User: Which surface of the target does this nanobody cover? The target is a ubiquitin-like domain-containing protein.

Target sequence: MSGENESGSPSAERNEAPAGGEHLNIKVTDNNNEVFFKIKRSTKLEKLMTAFCERQGKNVDSVRFLFEGQRVQKTDTPDSLEMTDGDTLEVHQEQVGGGSC

Starting nanobody: QVQLVESGGGLVQAGGSLRLSCTASGYFIANYDMAWYRQAPGKERELVAAISSGGSTDYADSVKGRFTISRDNTKNTVSLQMDSLKPEDTAVYYCNAALPDERYGLAWLFWGQGTQVTVSS

The predicted pose of the binder on its target:
Amino acid sequence: MSGENESGSPSAERNEAPAGGEHLNIKVTDNNNEVFFKIKRSTKLEKLMTAFCERQGKNVDSVRFLFEGQRVQKTDTPDSLEMTDGDTLEVHQEQVGGGSC
Amino acid sequence: QVQLVESGGGLVQAGGSLRLSCTASGYFIANYDMAWYRQAPGKERELVAAISSGGSTDYADSVKGRFTISRDNTKNTVSLQMDSLKPEDTAVYYCNAALPDERYGLAWLFWGQGTQVTVSS
């Protein structure tokens, strides 16, 4: 039991290298609702964000989408965020850009 | 809003049969791809059977020849006939609906709450 290096050992290989196919199941939640989508890994998440907001009757500019605490941009894809099957996007209320009263 | 309600689960002896039913409310299932999934305690959820809106079916290898999925669009129902049940078929069975939406290039997924199937030896 000797000669093993703590550095250089691959960890979570299967977690970091998804074995999934071309499509992912993604859960989108705003704490009260859960909506599930099946999308391609190459699909821009703008499509998903627009679909979710249309279903909820919300303006896409009134909310923000987070993956692991980071804001999802319109040009992101599941691939660009390294998402895996079953991952979750969280939806939060955005500060209103036109904050006049 | 789409709601999926499963029924027909229960306790059955090995070699027996059960018929699961899933009724959708809110929308007609004619445009949906429907499926049954199952999840045993401590296991990942797995696909059991699927039936497309066009009627094409697919089955997990572990259930081929024993399970039959069917749909009745007039009753807004999808069914899973489970024959020759084995203890390893014990799981919570979930109805799933997938609605393709070409506007966004994605499919909306809907899940039922699940129905317990227990097969005693």

Expert: It covers a strand, around target V35 to I39, and the neighbouring helix, around K47 to R55. The nanobody's CDR3 loop pairs backbone to backbone with the strand and lays side chains against both elements. Numbering is sequential along each chain, with no antibody scheme. Every structure and change in binding here comes from computation, and none is a laboratory measurement.

User: What does Y104Q+A107V+F110E do to the starting design?

Expert: Binder Y104 rests on target T50 and A51 and hydrogen-bonds to E54, A107 pairs with the backbone of target K38, and F110 grazes target R55. The mutant is predicted to bind worse, so the start remains the incumbent, the best design so far. No reliable pose emerges. Losing the tyrosine's packing may contribute.

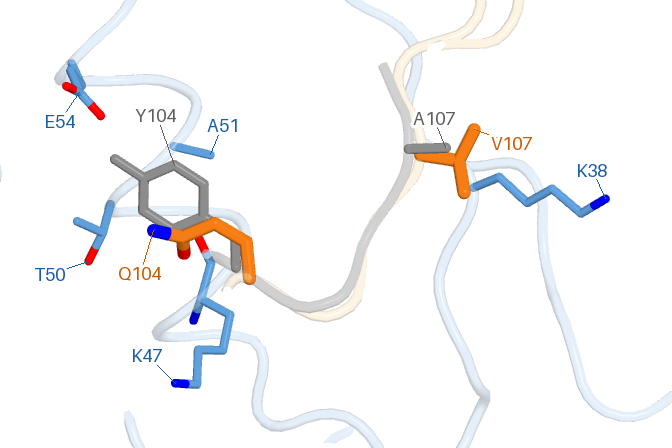
Y104Q+A107V on the earlier pose, with old side chains gray, new ones orange, and target residues, including K38, T50 and E54, blue. Only one of the repeated predictions is pictured each time, with dashes for its possible hydrogen bonds; the description keeps to bonds found in a majority of the models.

User: And S56R+G105D?

Expert: Binder S56, in CDR2, has no lasting contact, and G105 only brushes target T43. Predicted binding is stronger, and this mutant becomes the incumbent. R56 finds no partner either, while D105 hydrogen-bonds to target T43 and lies against K47. An acid beside that lysine is the likelier source of the gain, though neither swap is tested alone.

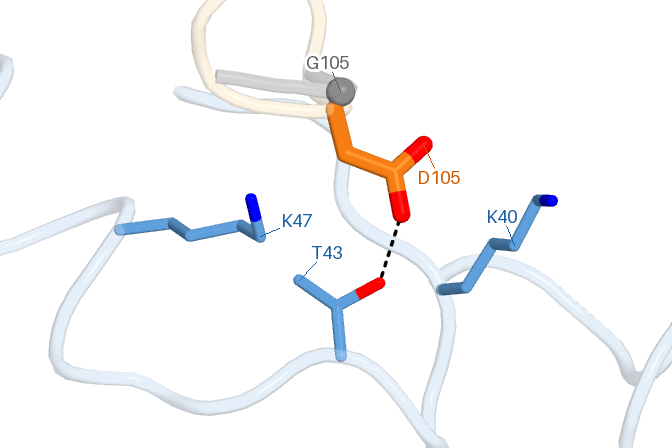
G105D beside target K40, T43 and K47.

User: What about D105Y+L106Y?

Expert: D105 holds those contacts, and binder L106 nestles among target F37, I39 and L48. Predicted affinity is far lower. The mutant cannot be placed with confidence, but two bulky rings may overfill the space between strand and helix.

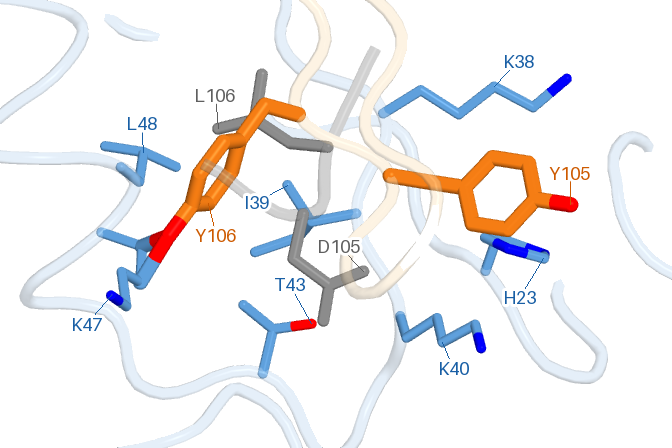
D105Y+L106Y near target I39, T43, K47 and L48.

User: How does R103G+D105N+L109I fare?

Expert: Binder R103 forms a salt bridge with target E54, D105 meets target T43 and K47, and L109 covers target N25 and F36 to K38. Predicted binding is weaker. In a shifted pose, N105 pairs with the backbone of target K40, which G103 only skims, and I109 loses target N25. Binder D101 gains a salt bridge to target K47, but Y104 gives up its helix contacts. The arginine may help hold the loop in register.

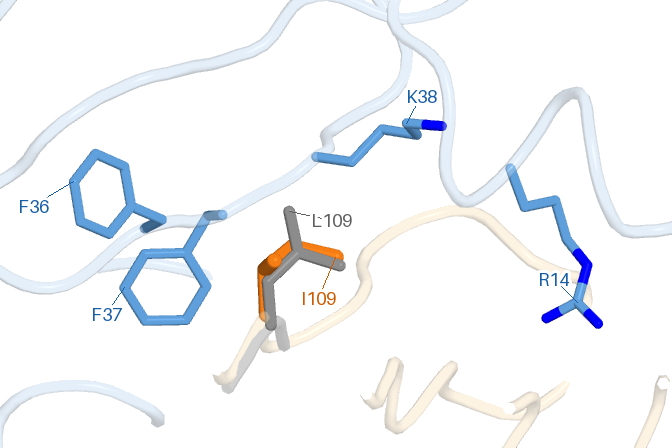
L109I by target F36, F37 and K38, with the old binder laid onto the new pose.

User: What happens with F28G+A98E+W108V?

Expert: Binder F28, in CDR1, and A98 make no steady contact, while W108 spans target V35, F37, A51 and R55. This mutant is predicted to bind better, and all three swaps carry forward. E98 forms a salt bridge with target K38, and V108 keeps target F37 and R55. Binder L106 now reaches target A51 and Y104 leans on target E54, although D105 loses its hydrogen bond and binder D101 comes close to the like-charged E54. The new charge pair and a closer fit around valine could both help.

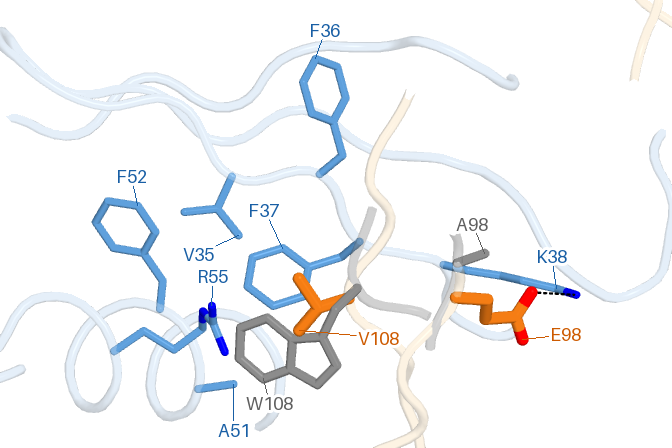
A98E+W108V among target F37, K38 and R55.

User: And E98D+Y104S?

Expert: E98 pairs with target K38, and Y104 lies along target K47, T50, A51 and E54. Predicted binding is much weaker than the incumbent's, with no dependable pose. Both side chains are shorter and may fall short of their partners.

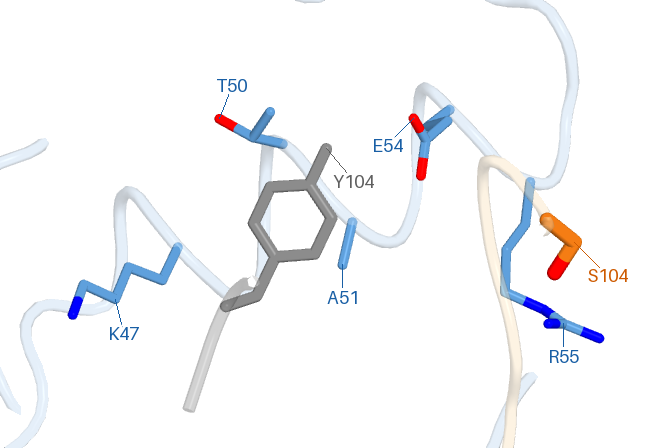
Y104S on the earlier pose, facing target K47, T50, A51 and E54.

User: What does R103A+L106F give?

Expert: R103 bridges to target E54, and L106 sits against target F37, L48 and A51. The mutant is predicted to bind far worse, and its placement is uncertain. Alanine cannot make the salt bridge, and phenylalanine, though hydrophobic, may be a poor shape for the leucine's pocket.

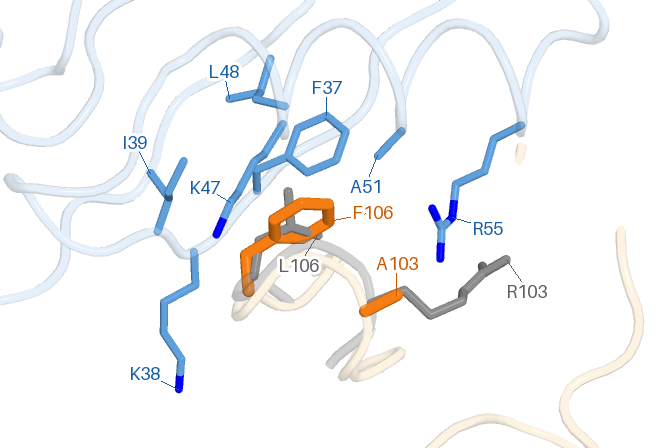
R103A+L106F near target F37, I39, L48 and A51.

User: How about Y104Q+A107D?

Expert: Y104 covers the target helix, and A107 bonds to the backbone of target K38. Predicted affinity is much lower. There is no trustworthy pose to inspect, but glutamine lacks the ring's broad face, and aspartate may be costly to shield from water beside the strand.

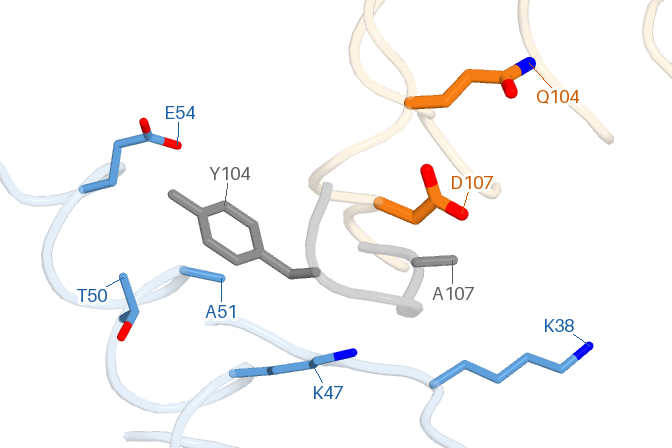
Y104Q+A107D on the earlier pose, near target K38, T50 and E54.

User: And Y104I+L106Q+A107L?

Expert: These binder residues meet the target's helix, its pocket beside F37 and its K38 backbone, respectively. Predicted binding is far weaker, and the complex has no reliable arrangement. A polar glutamine in an oily pocket is one plausible cost, inseparable here from the other swaps.

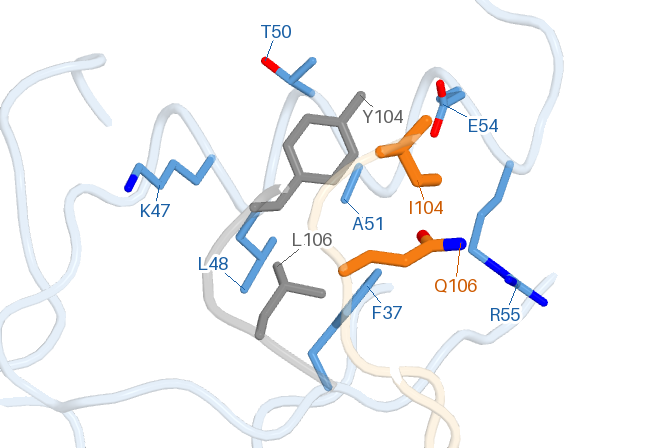
Y104I+L106Q on the earlier pose, near target F37, L48, A51 and E54.

User: What comes of D33Y+E102D+D105G?

Expert: Binder D33, in CDR1, and E102 have no steady partners, while D105 forms a salt bridge with target K47 in the incumbent. The mutant is predicted to bind worse. The pose moves, Y33 and D102 remain unengaged, and G105 only grazes target T43. Losing the charge pair is a likely cause, consistent with the earlier gain that accompanies G105D.

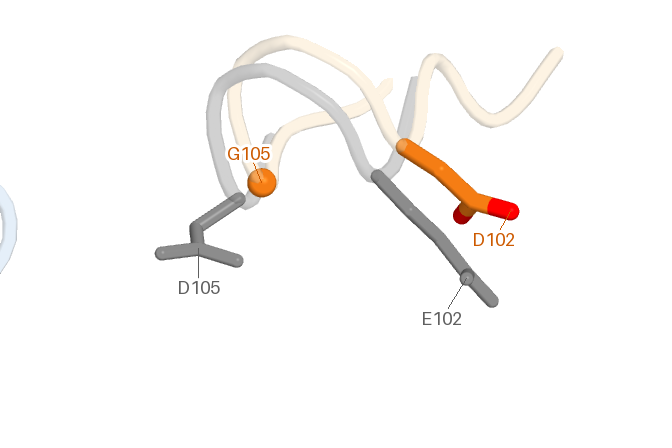
E102D+D105G, with the old binder laid onto the new pose and no target residue close enough to draw.

User: What about Y104A+V108Q?

Expert: Y104 lies on the target helix, and V108 touches target F37 and R55. Predicted affinity is far lower. In a shifted pose, Q108 adds contact with target V35 and a hydrogen bond to R55, but A104 holds nothing. The missing ring probably outweighs anything glutamine adds.

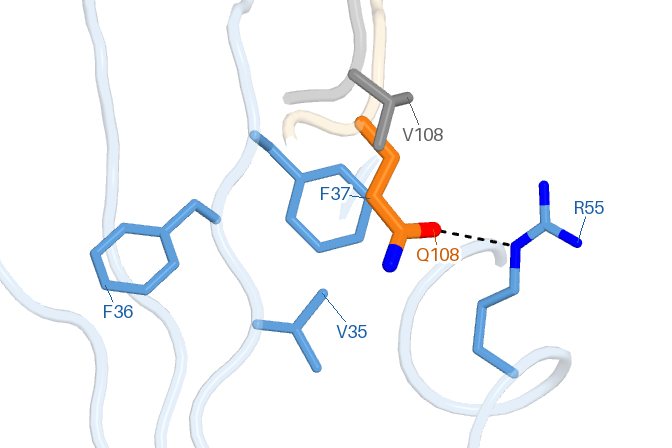
V108Q by target V35, F37 and R55, with the old binder laid onto the new pose.

User: And E98W+A107F+L109A?

Expert: E98 and A107 both engage target K38, and L109 spreads over target N25 and F36 to K38. Binding is predicted to be much weaker. W98 rests on target N25, F37 and K38 without a salt bridge. F107 and A109 keep their backbone bonds, but the leucine's packing is gone, suggesting that backbone pairing alone is insufficient.

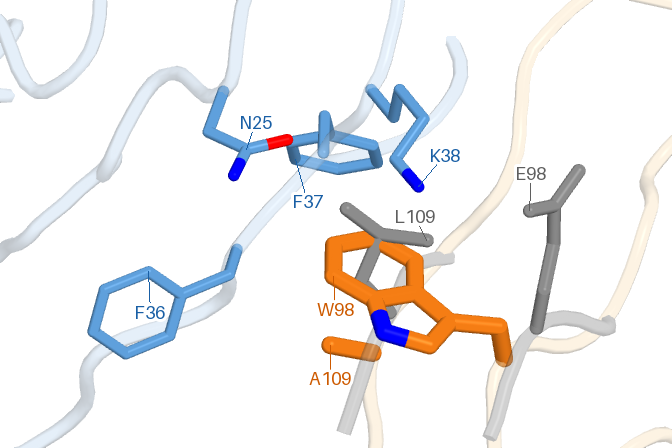
E98W+L109A against target N25, F36, F37 and K38.

User: How does D33N+A107S fare?

Expert: Binder D33 has no lasting contact, and A107 pairs with the backbone of target K38. Predicted affinity is higher, making this mutant the incumbent. N33 stays unengaged, S107 keeps the backbone bond, and binder D105 regains its hydrogen bond to target T43. The loop may settle differently, but the contacts at the swapped positions do not explain the gain.

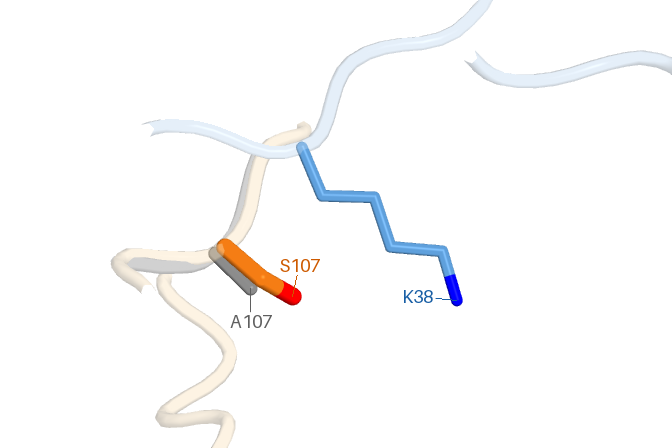
A107S beside target K38.

User: What does Y104F+L106K+S107D do?

Expert: Y104 hydrogen-bonds to target E54, L106 fits among target F37, I39, L48 and A51, and S107 pairs with target K38. The mutant is predicted to bind much worse and has no convincing pose. Burying lysine is probably costly, so the value of the tyrosine's hydroxyl cannot be read from this result.

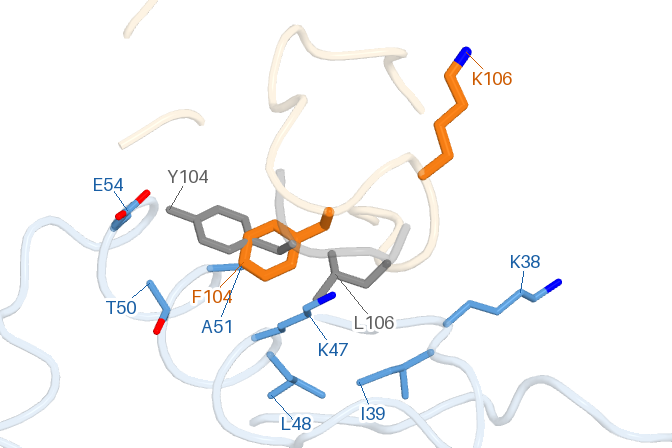
Y104F+L106K near target I39, L48, A51 and E54.

User: And E98W+L106M?

Expert: E98 bridges to target K38, and L106 fills the hydrophobic pocket. Predicted binding is far weaker. The nanobody shifts, W98 finds no steady partner, M106 trades target A51 for K47, and binder D105 loses its bond to target T43. Methionine still reaches the pocket, so the lost salt bridge may account for much of the drop.

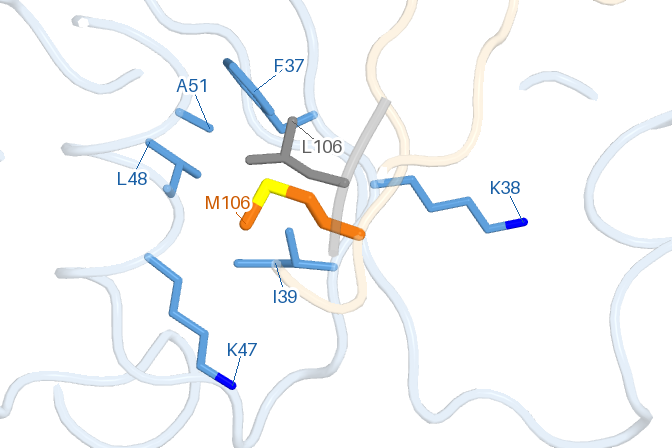
L106M among target F37, I39, K47 and L48.

User: What happens with Y104K+S107Y?

Expert: Y104 stretches from target K47 to E54, and S107 bonds to the target strand. Predicted affinity is much lower. In a rearranged complex, K104 makes only a backbone hydrogen bond to target K47, while Y107 keeps its pairing and leans on target K38. Binder R103 moves onto target K47 and A51, and L106 loses target A51. Lysine seems a poor substitute for a flat ring on this helix.

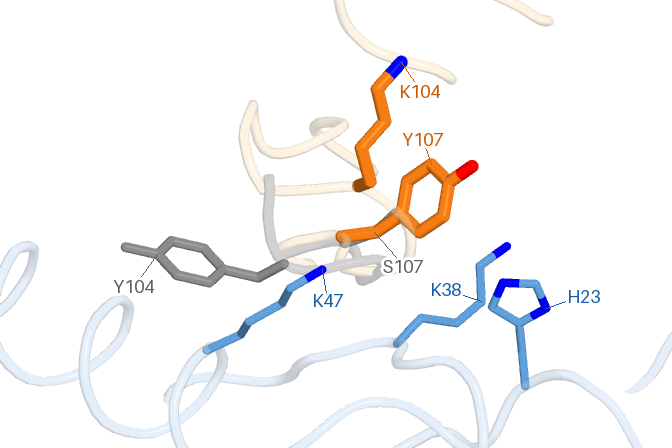
Y104K+S107Y near target H23, K38 and K47, with the old binder laid onto the new pose.

User: How about E98R+S107W+L109D?

Expert: All three old residues meet target K38, and L109 also covers target N25, F36 and F37. This mutant is predicted to bind far worse. The pose changes, with R98 near the equally positive target K38, W107 lying against that lysine, and D109 keeping only its backbone bond. Repulsion and lost hydrophobic packing probably both count.

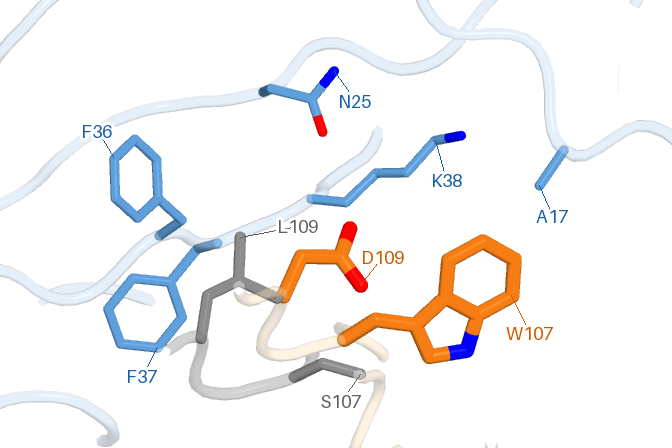
S107W+L109D by target N25, F36, F37 and K38.

User: And R103F+L106D?

Expert: R103 pairs with target E54, and L106 sits between the target's strand and helix. Predicted binding is much weaker, with no credible placement. Removing a salt bridge while offering an acid to a hydrophobic pocket is likely unfavorable twice over.

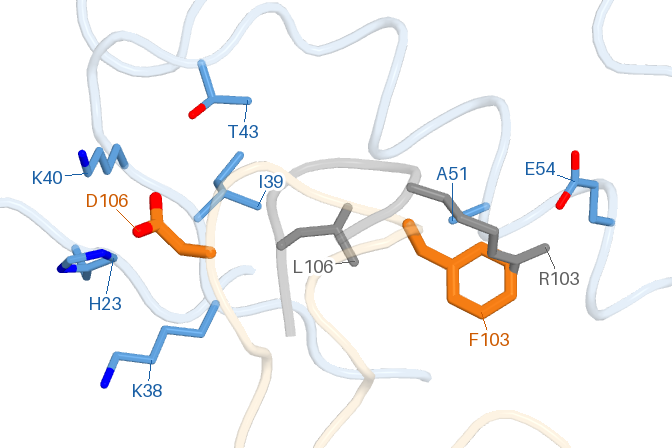
R103F+L106D near target I39, A51 and E54.

User: What does E98A+V108W give?

Expert: E98 bridges to target K38, and V108 touches target F37 and R55. Predicted affinity is far lower, and the pose is unresolved. The swaps restore two starting residues while keeping G28, which supports crediting the earlier gain to E98, V108 or both, without separating them.

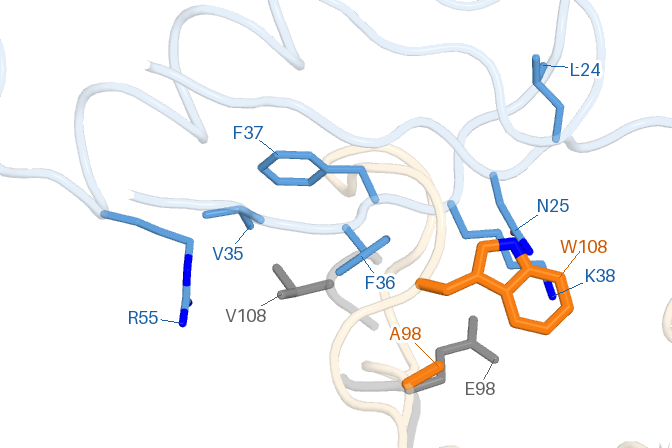
E98A+V108W on the earlier pose, near target V35, F37, K38 and R55.

User: Which design comes out best overall?

Expert: The one carrying F28G+D33N+S56R+A98E+G105D+A107S+W108V. It is predicted to bind far better than the start, and its interface is modelled with confidence.

Final sequence: QVQLVESGGGLVQAGGSLRLSCTASGYGIANYNMAWYRQAPGKERELVAAISSGGRTDYADSVKGRFTISRDNTKNTVSLQMDSLKPEDTAVYYCNAELPDERYDLSVLFWGQGTQVTVSS

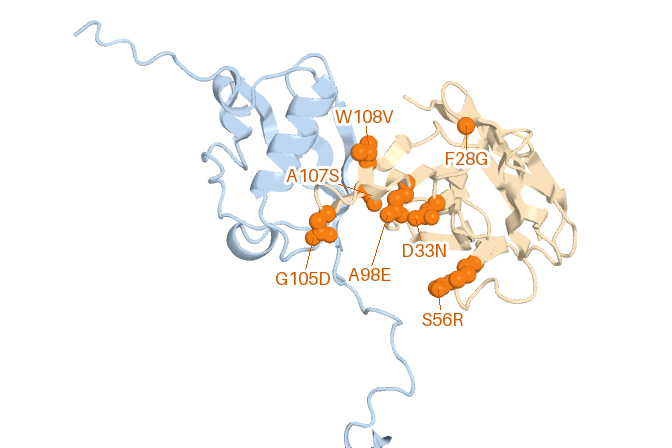
The whole final complex, with the target pale blue, the binder pale orange and side chains that differ from the start as orange spheres.

User: So what does this target want from a binder?

Expert: The predictions favor a CDR3 that pairs with the target strand and fills the hydrophobic space beside the helix. That means tyrosine at binder position 104 to cover the helix, leucine at 106 for the pocket of target F37, I39, L48 and A51, and leucine at 109 over the strand, where framework W111 also touches target F36. Binder positions 107 and 109 supply the backbone bonds, and the favored designs have a small residue at 107 and a compact valine at 108.

Around this core, the predictions favor complementary charges: binder E98 for target K38, binder R103 for target E54, and binder D105 near target T43 and K47. The swaps at binder positions 28, 33 and 56 make no steady contact and may be passengers.

Because every mutant combines swaps, these preferences are inferences. They argue against removing the ring at binder position 104, putting polar, charged or aromatic residues at 106, adding bulk or an acid at 107, shrinking or charging 109, and giving up the surrounding charge pairs.